The target is a HypC/HybG/HupF family hydrogenase formation chaperone from Paenibacillaceae.

Target sequence: MCLSVPSKVLIVYPEEFEAKVEYLGARFVVGTRLLEQVEPGMYVLVHAGEAIQIIDEERALDGLLLWKEMLRET

Starting minibinder sequence: PSLEALVRLYRETADAFFRYARENPDDRRVRRQVDEVREDSEDVFRRAGSDDPEERRDAMASLIAQIEFLSVFLVRNAGETRLYAAFLRLMQ

The predicted pose of the binder on its target:
């Protein structure tokens, strides 16, 4: 099972089709080839090292709360 | 998965990433993130050892994301599949 993780875009490297993102205090370089117009401050879903969808902040925060709830009861 | 199992797998996965980084110093993707992976690993270990249950749960979520990211990186760039396979088994 691969995770689709809501992540905040920090830096974009457009010539390499990459971006640096942050999730829960951890930072990753992910691919952006599937998306257009990724900019710092946007939120994206990341799956298997690739940004797959731009989402708004409210949806990203809801997704993070859902992830925390799923982990709480283990 | 338990926090302890996640910490154990993360240590293995991060160690493999740092070995790849030492062997491939010219890889741009490594240069862009190796220092941050080191810093973030120290932070997540600190949170995993916290007396605060909320910090430990946040650490679990962060560990899951970091293991997946690093193990997928290793599949794609080093042909190392064992760690990603271990991650999938742990998440069942």
């Amino acid at each position: 099972m691969c995770l689709s993780v809501p992540s905040k875009v920090l830096i974009v490297y457009p010539e390499e089709f990459e971006a640096k993102v942050e999730y829960l205090g951890a930072r990753f370089v992910v691919g952006t080839r599937l998306l257009e117009q990724v900019e710092p401050g946007m939120y994206v879903l990341v799956h298997a090292g690739e940004a797959i969808q731009i989402i708004d902040e409210e949806r990203a925060l809801d997704g993070l709360l859902l992830w925390k709830e799923m982990l709480r009861e283990t | 998965p338990s926090l302890e199992a996640l910490v154990r797998l993360y240590r293995e996965t991060a160690d493999a990433f740092f070995r790849y980084a030492r062997e491939n110093p010219d890889d741009r993707r490594v240069r862009r993130q190796v220092d941050e992976v080191r810093e973030d690993s120290e932070d997540v270990f600190r949170r995993a050892g916290s007396d605060d249950p909320e910090e430990r749960r946040d650490a679990m979520a962060s560990l899951i994301a970091q293991i997946e990211f690093l193990s997928v990186f290793l599949v794609r760039n080093a042909g190392e599949t064992r760690l990603y396979a271990a991650f999938l088994r742990l998440m069942q």

All structures and effects on binding described here were computed, not measured in an experiment.

## Variant 1: E39D and S62D

E39D shortened an acid on binder helix 2 that formed a salt bridge with target R27. S62D put a charge on helix 3, where the serine had grazed target Y23, L24 and A26. The predicted result was a large impairment of binding, so the starting design remained the current lead.

The variant could not be placed reliably on the target. A carboxylate beside that largely nonpolar patch may have been costly, although the shorter reach at position 39 could also have mattered.

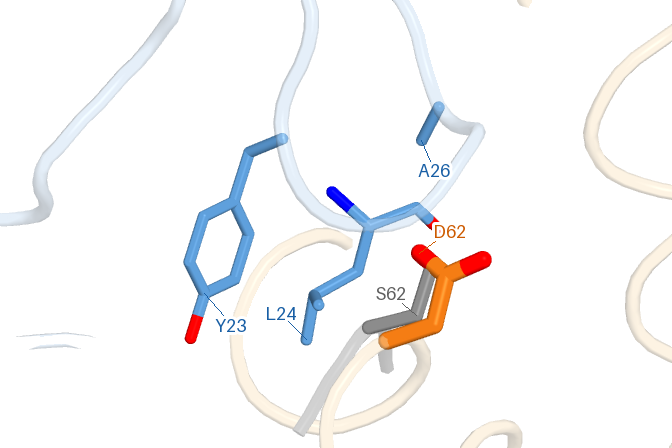
S62D beside target Y23, L24 and A26, with the old side chain in gray, the new one in orange and target residues in blue. Throughout, dashed lines are the polar contacts of just the one model drawn; the description keeps to bonds found in a majority of the models.

## Variant 2: A61Y and Y84L

Binder A61, on helix 3, lightly touched target Y23, L24 and L71, while Y84, on helix 4, just reached target C2. With A61Y and Y84L, one would expect much weaker binding than with the current lead.

No dependable complex emerged. A tyrosine may have been too large for the space around the alanine, but its effect was not separated from that of Y84L.

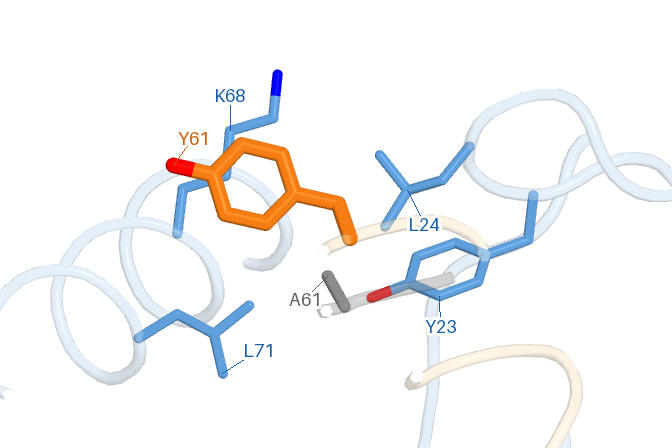
A61Y among target Y23, L24, K68 and L71.

## Variant 3: Q66E and E68R

On binder helix 3, Q66 rested against target A26 and F28, and E68 lay against target C2 while hydrogen bonding to the backbone of L3. Predicted affinity after Q66E and E68R stood far below that of the current lead.

The binding mode was too uncertain to read contacts from. Either edit could have been responsible: one placed a charge against nonpolar side chains, and the other replaced a hydrogen bond acceptor with a longer, positively charged donor.

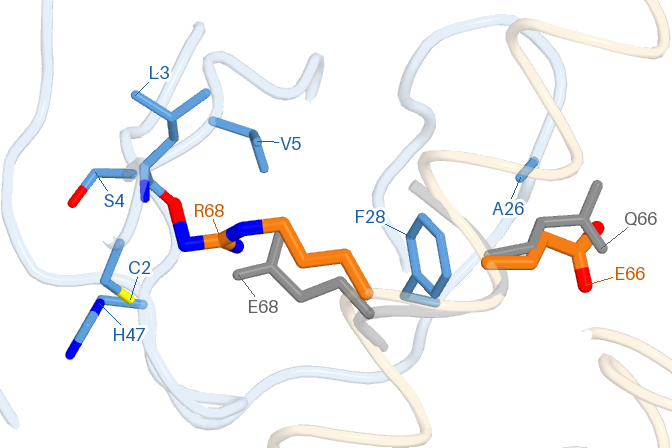
E68R and Q66E with target C2, L3, S4, V5, A26, F28 and H47.

## Variant 4: R47W and A61W

R47W replaced a helix 2 arginine that hydrogen bonded to the backbone of target L24, and A61W enlarged the alanine near target Y23, L24 and L71. Modelled binding was much weaker.

The binder found no convincing position on the target. Both variants with a large aromatic at position 61 had now fared badly, which suggested limited room there, though each carried a second edit.

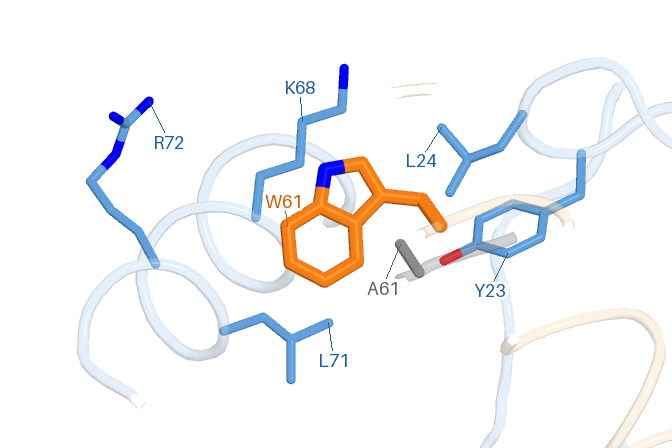
A61W among target Y23, L24, K68, L71 and R72.

## Variant 5: E36D

E36D removed one methylene from a helix 2 glutamate that lay against target K20 and R27 and formed salt bridges with both. What followed was a predicted enhancement of binding, and this variant became the current lead.

Binder D36 kept both salt bridges and still leaned on R27, though no longer on K20. The shorter acid probably held the same charge pairs with less side-chain flexibility to give up on binding.

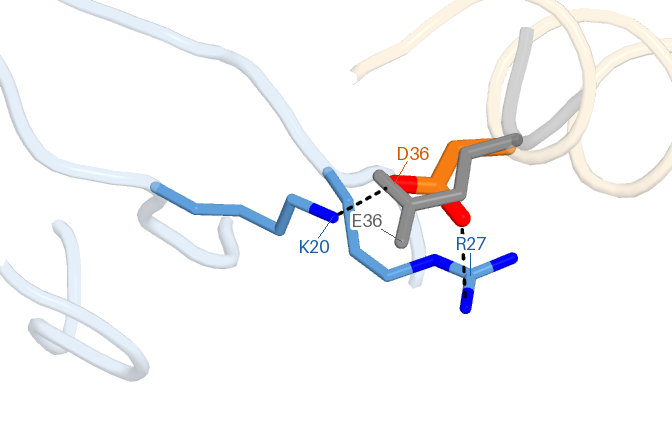
E36D with target K20 and R27.

## Variant 6: D36K

D36K reversed the charge of the new aspartate, which paired with target K20 and R27. This variant would be expected to bind far more weakly than the current lead.

There was no trustworthy bound structure to inspect. The likely cause was electrostatic, since a lysine would forfeit both salt bridges and bring a positive charge up to two basic target residues.

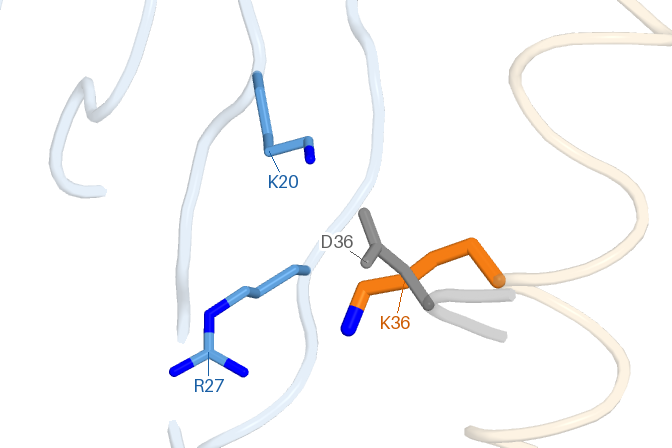
D36K with target K20 and R27.

## Variant 7: R32Y and D40S

On helix 2, binder R32 contacted target Y13, formed salt bridges with E16 and E18, and made a backbone hydrogen bond with K20. Binder D40 sat against target A26 and held R27 through a salt bridge and a hydrogen bond to its backbone. Computed affinity after R32Y and D40S fell below that of the current lead.

Y32 rested on target E16 and V29, and S40 kept the A26 contact and the backbone bond. Both positions lost their salt bridges, a plausible cause that could not be assigned to either edit alone.

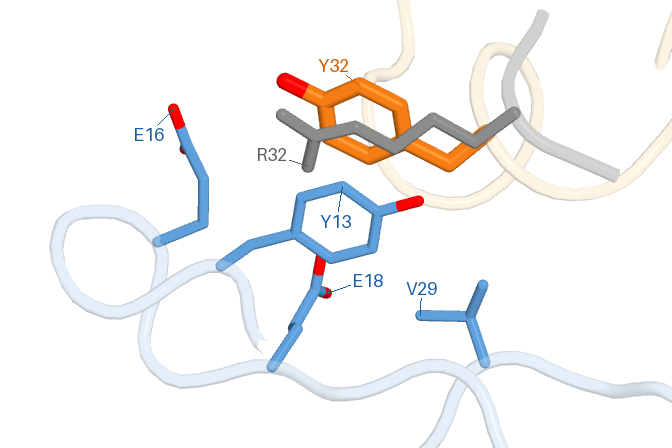
R32Y with target Y13, E16, E18 and V29.

## Variant 8: D40E

D40E lengthened the binder acid that touched target A26 and engaged both the backbone and side chain of R27. Binding was predicted to be weaker.

E40 retained those interactions and added packing against R27, but binder F69 lost contact with target V29. Accommodating the extra methylene may have shifted the fit elsewhere.

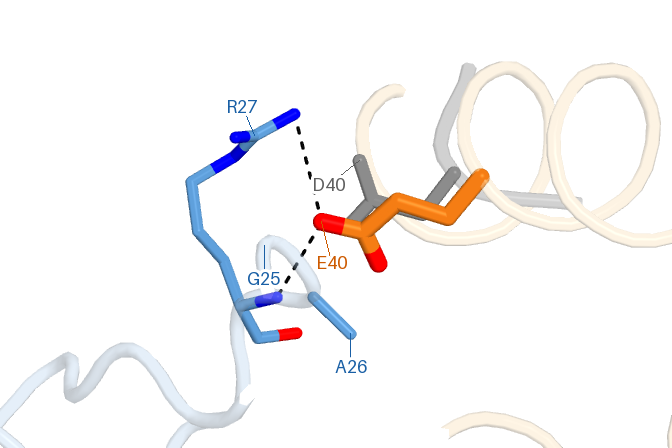
D40E beside target G25, A26 and R27.

## Variant 9: V72I

V72I added a carbon to the helix 3 valine that sat against target A48. The calculations showed essentially no net effect on binding, and the edit was not kept.

I72 touched the same alanine and gained no other partner, so the added bulk apparently had little to contribute.

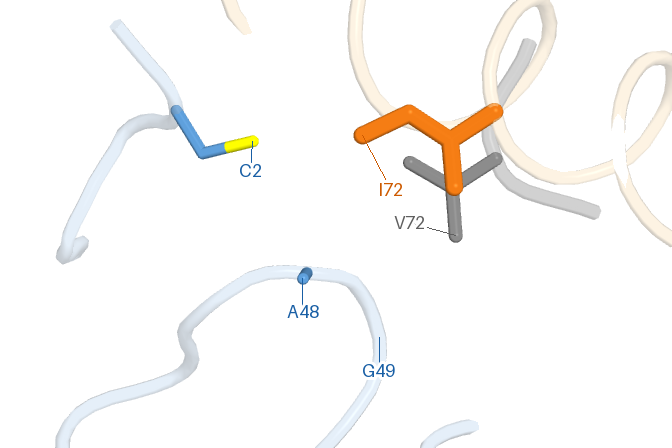
V72I near target C2, A48 and G49.

## Variant 10: R47L

R47L replaced a binder arginine that, in the current lead, only brushed target L24. One would expect this variant to bind about as tightly as the lead, which stayed unchanged.

L47 made no lasting contact with the target, while binder R57 picked up target L71. The arginine at position 47 seemed dispensable in this background, which pointed toward A61W as the trouble in variant 4 without clearing R47W.

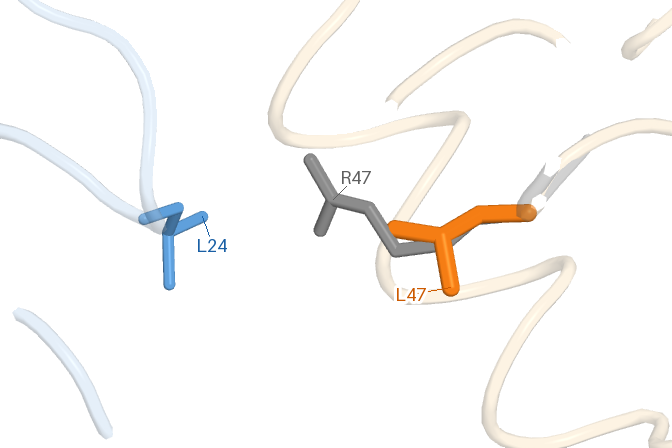
R47L near target L24.

## Variant 11: M91I

M91I changed a helix 4 methionine that had no consistent target contact. Predicted affinity stood roughly level with that of the current lead, and methionine was retained.

I91 grazed target M1 and L3, and binder E68 and F87 settled against L3, but F69 lost target V29. These small changes may have offset one another.

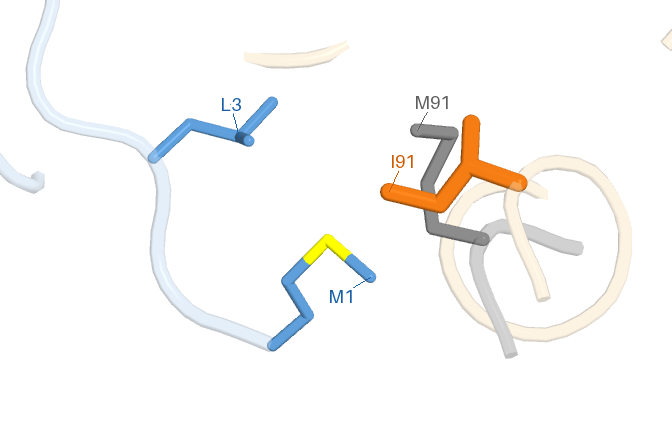
M91I near target M1 and L3.

## Variant 12: R32E and I64L

R32E reversed the binder charge that paired with target E16 and E18 beside Y13. I64L reshaped a helix 3 side chain lying on target L71. Modelled binding after the two edits was weaker.

E32 kept only its Y13 contact, and binder Q33 lost its hydrogen bond to the backbone of target V29. L64 reached target W67 as well as L71. An acid facing two target acids was the likelier culprit, although neither edit was tested alone.

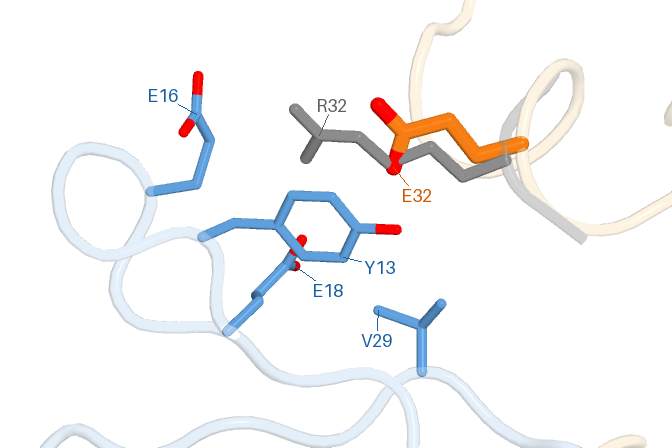
R32E with target Y13, E16, E18 and V29.

## Variant 13: D36A and D58N

D36A and D58N neutralized two binder acids, the first paired with target K20 and R27 and the second, on helix 3, with target K68. The predicted consequence was impaired binding.

A36 still touched R27, and N58 only skimmed target L24 and K68. Several other contacts rearranged, but the missing salt bridges offered the simplest explanation. How the cost divided between the two positions was unresolved.

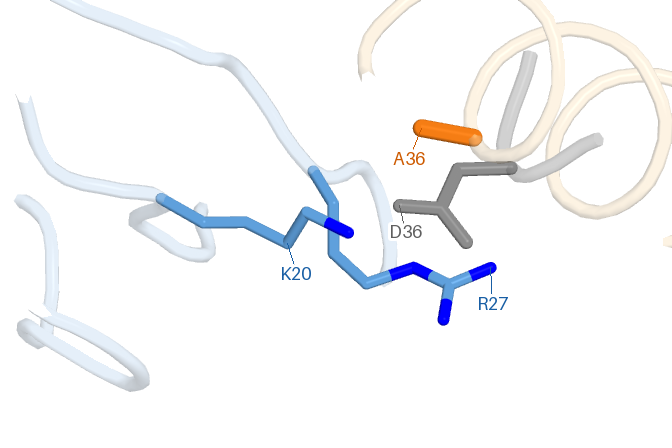
D36A with target K20 and R27.

## Variant 14: R29Y

R29Y put an aromatic ring on helix 2, where the arginine had rested against target E18. The variant would be expected to bind about as well as the current lead, and it was not carried forward.

Y29 lay against target V29 instead, while binder V72 lost target A48. This looked like an exchange of contacts with similar value.

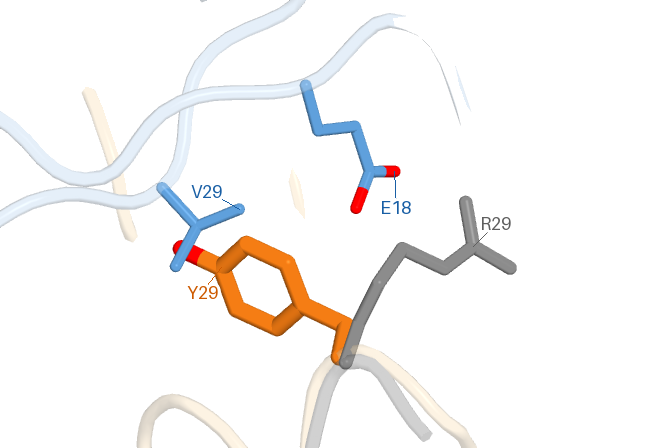
R29Y with target E18 and V29.

## Variant 15: A65D and E68F

On helix 3 of the current lead, A65 sat against target Y23, and E68 made only glancing contact with target C2, L3 and A48. Computed affinity after A65D and E68F was far below the lead's.

No reliable bound arrangement was found. Burying an aspartate against the aromatic ring would probably carry a heavy desolvation cost, and the phenylalanine may also have fitted poorly by the target's N-terminus.

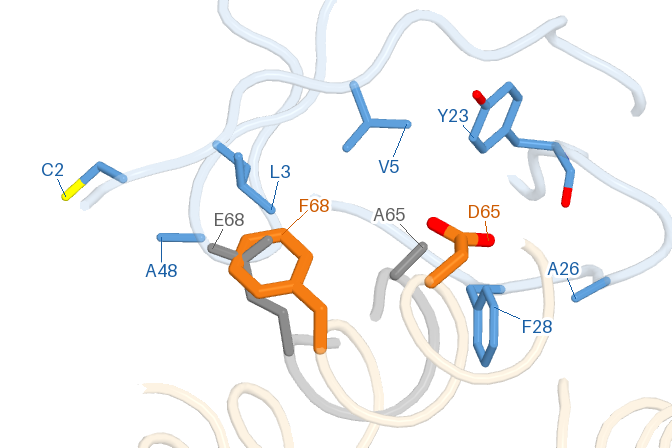
A65D and E68F with target C2, L3, V5, Y23, A26, F28 and A48.

## Variant 16: V30A and R57L

V30A trimmed a helix 2 valine with no persistent target contact. R57L replaced a helix 3 arginine that lay against target R72, holding two positive charges close together. Predicted binding was much stronger, and both edits joined E36D in the current lead.

L57 nestled against target K68, L71 and R72, while A30 still had no regular partner. Elsewhere, binder R32, E68 and L88 gained packing against target V29, L3 and M1, respectively, and F69 lost target V30. Leucine plausibly relieved the repulsion while matching L71 and the aliphatic stems of the two basic residues. A contribution from V30A, perhaps through the binder's own fold, could not be excluded.

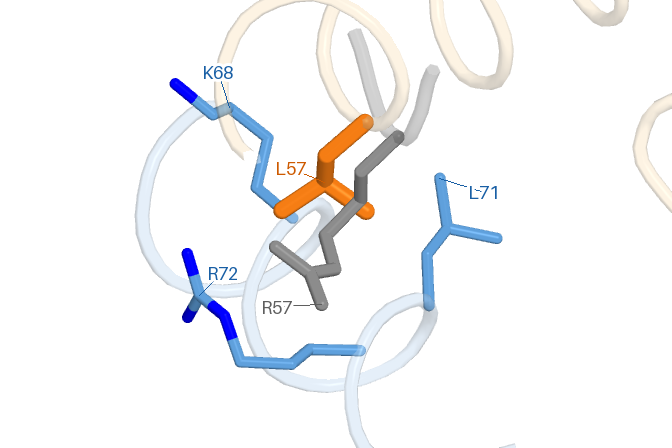
R57L with target K68, L71 and R72.

## Variant 17: D40E

D40E was tried on the updated lead, where D40 still touched target A26 and bonded to the backbone and side chain of R27. A large impairment of binding followed in the prediction.

E40 again preserved the local interactions and added packing on R27. However, binder S62 lost its hydrogen bond to the backbone of target L24, and binder R28 and R32 lost packing against target E16 and V29, respectively. With the same edit unfavorable in two backgrounds, aspartate probably set a spacing that suited the wider interface.

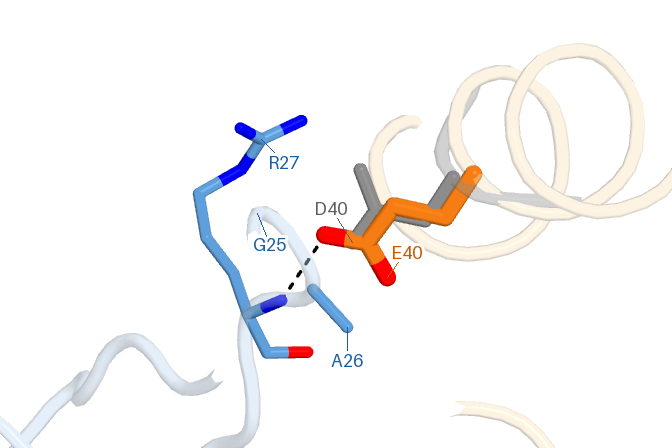
D40E beside target G25, A26 and R27.

## Variant 18: E54M and A65V

E54M removed a helix 3 acid that formed a salt bridge with target R72, and A65V enlarged the alanine on target Y23. One would expect this variant to bind much more weakly than the current lead.

M54 scarcely reached R72. V65 contacted target V5, Y23 and F28, but binder L57 lost target K68 and F69 lost target G49. The valine may have wedged the surfaces apart despite its added contacts, though the lost salt bridge was also a credible cause.

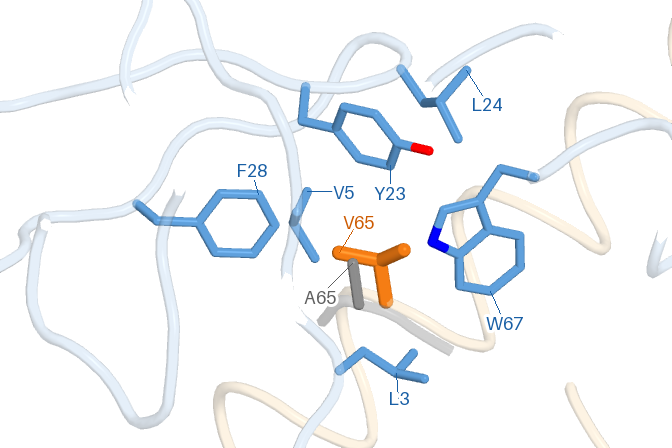
A65V among target L3, V5, Y23, L24, F28 and W67.

## Variant 19: D40E and E68S

D40E lengthened the binder acid at target A26 and R27, this time together with E68S. Binder E68 had lain against target C2 and L3 and hydrogen bonded to the L3 backbone. Computed binding was far weaker.

E40 held on to its partners, but S68 had no stable contact, and binder R47 and S62 both lost their hydrogen bonds to the backbone of target L24. Because D40E alone had already caused a large predicted loss, the cost of E68S remained unclear.

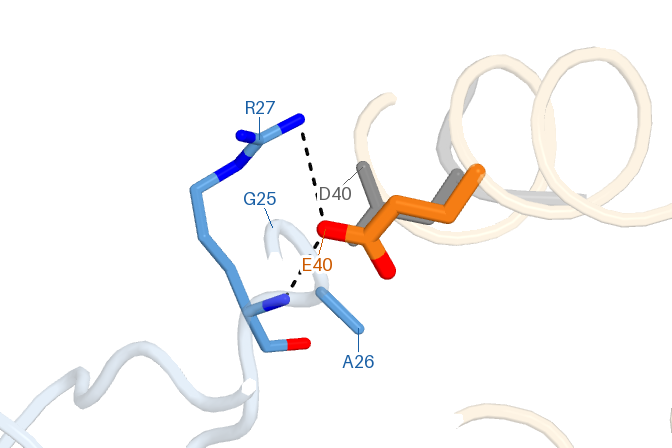
D40E with target G25, A26 and R27.

## The final design and what the target wants

The best design overall was variant 16, which carried V30A, E36D and R57L. It was predicted to bind far better than the start, with a confidently modelled interface.

Final sequence: PSLEALVRLYRETADAFFRYARENPDDRRARRQVDDVREDSEDVFRRAGSDDPEERLDAMASLIAQIEFLSVFLVRNAGETRLYAAFLRLMQ

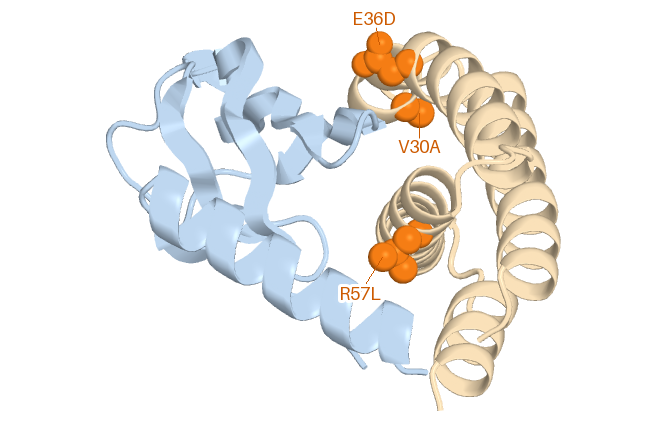
The whole final complex, with the target in pale blue, the binder in pale orange and side chains that differ from the start as orange spheres.

Binder helices 2 and 3 carried most of the interface. On helix 2, the predictions favored short acids: aspartate at 36 for target K20 and R27, and aspartate at 40 for target A26 and R27. Glutamate did worse at both, and lysine at 36 did far worse. Paired edits also supported keeping arginine at 32, facing target Y13 and E18.

On helix 3, the predictions favored leucine at 57 against target K68, L71 and R72, flanked by acids at 54 and 58 to meet those positive charges. They also favored alanine at 61 and 65 and neutral side chains at 62 and 66, around target Y23, L24, A26 and F28. These preferences all came from paired edits and were therefore less certain. Binder I64 and F69 supplied hydrophobic packing in the final model, and E68 bonded to the backbone of target L3.

The single edits at binder positions 29, 47, 72 and 91 made little difference. The predictions argued mainly against like charges facing each other, the removal of salt bridges, a longer acid at position 40, and extra bulk or negative charge near target Y23.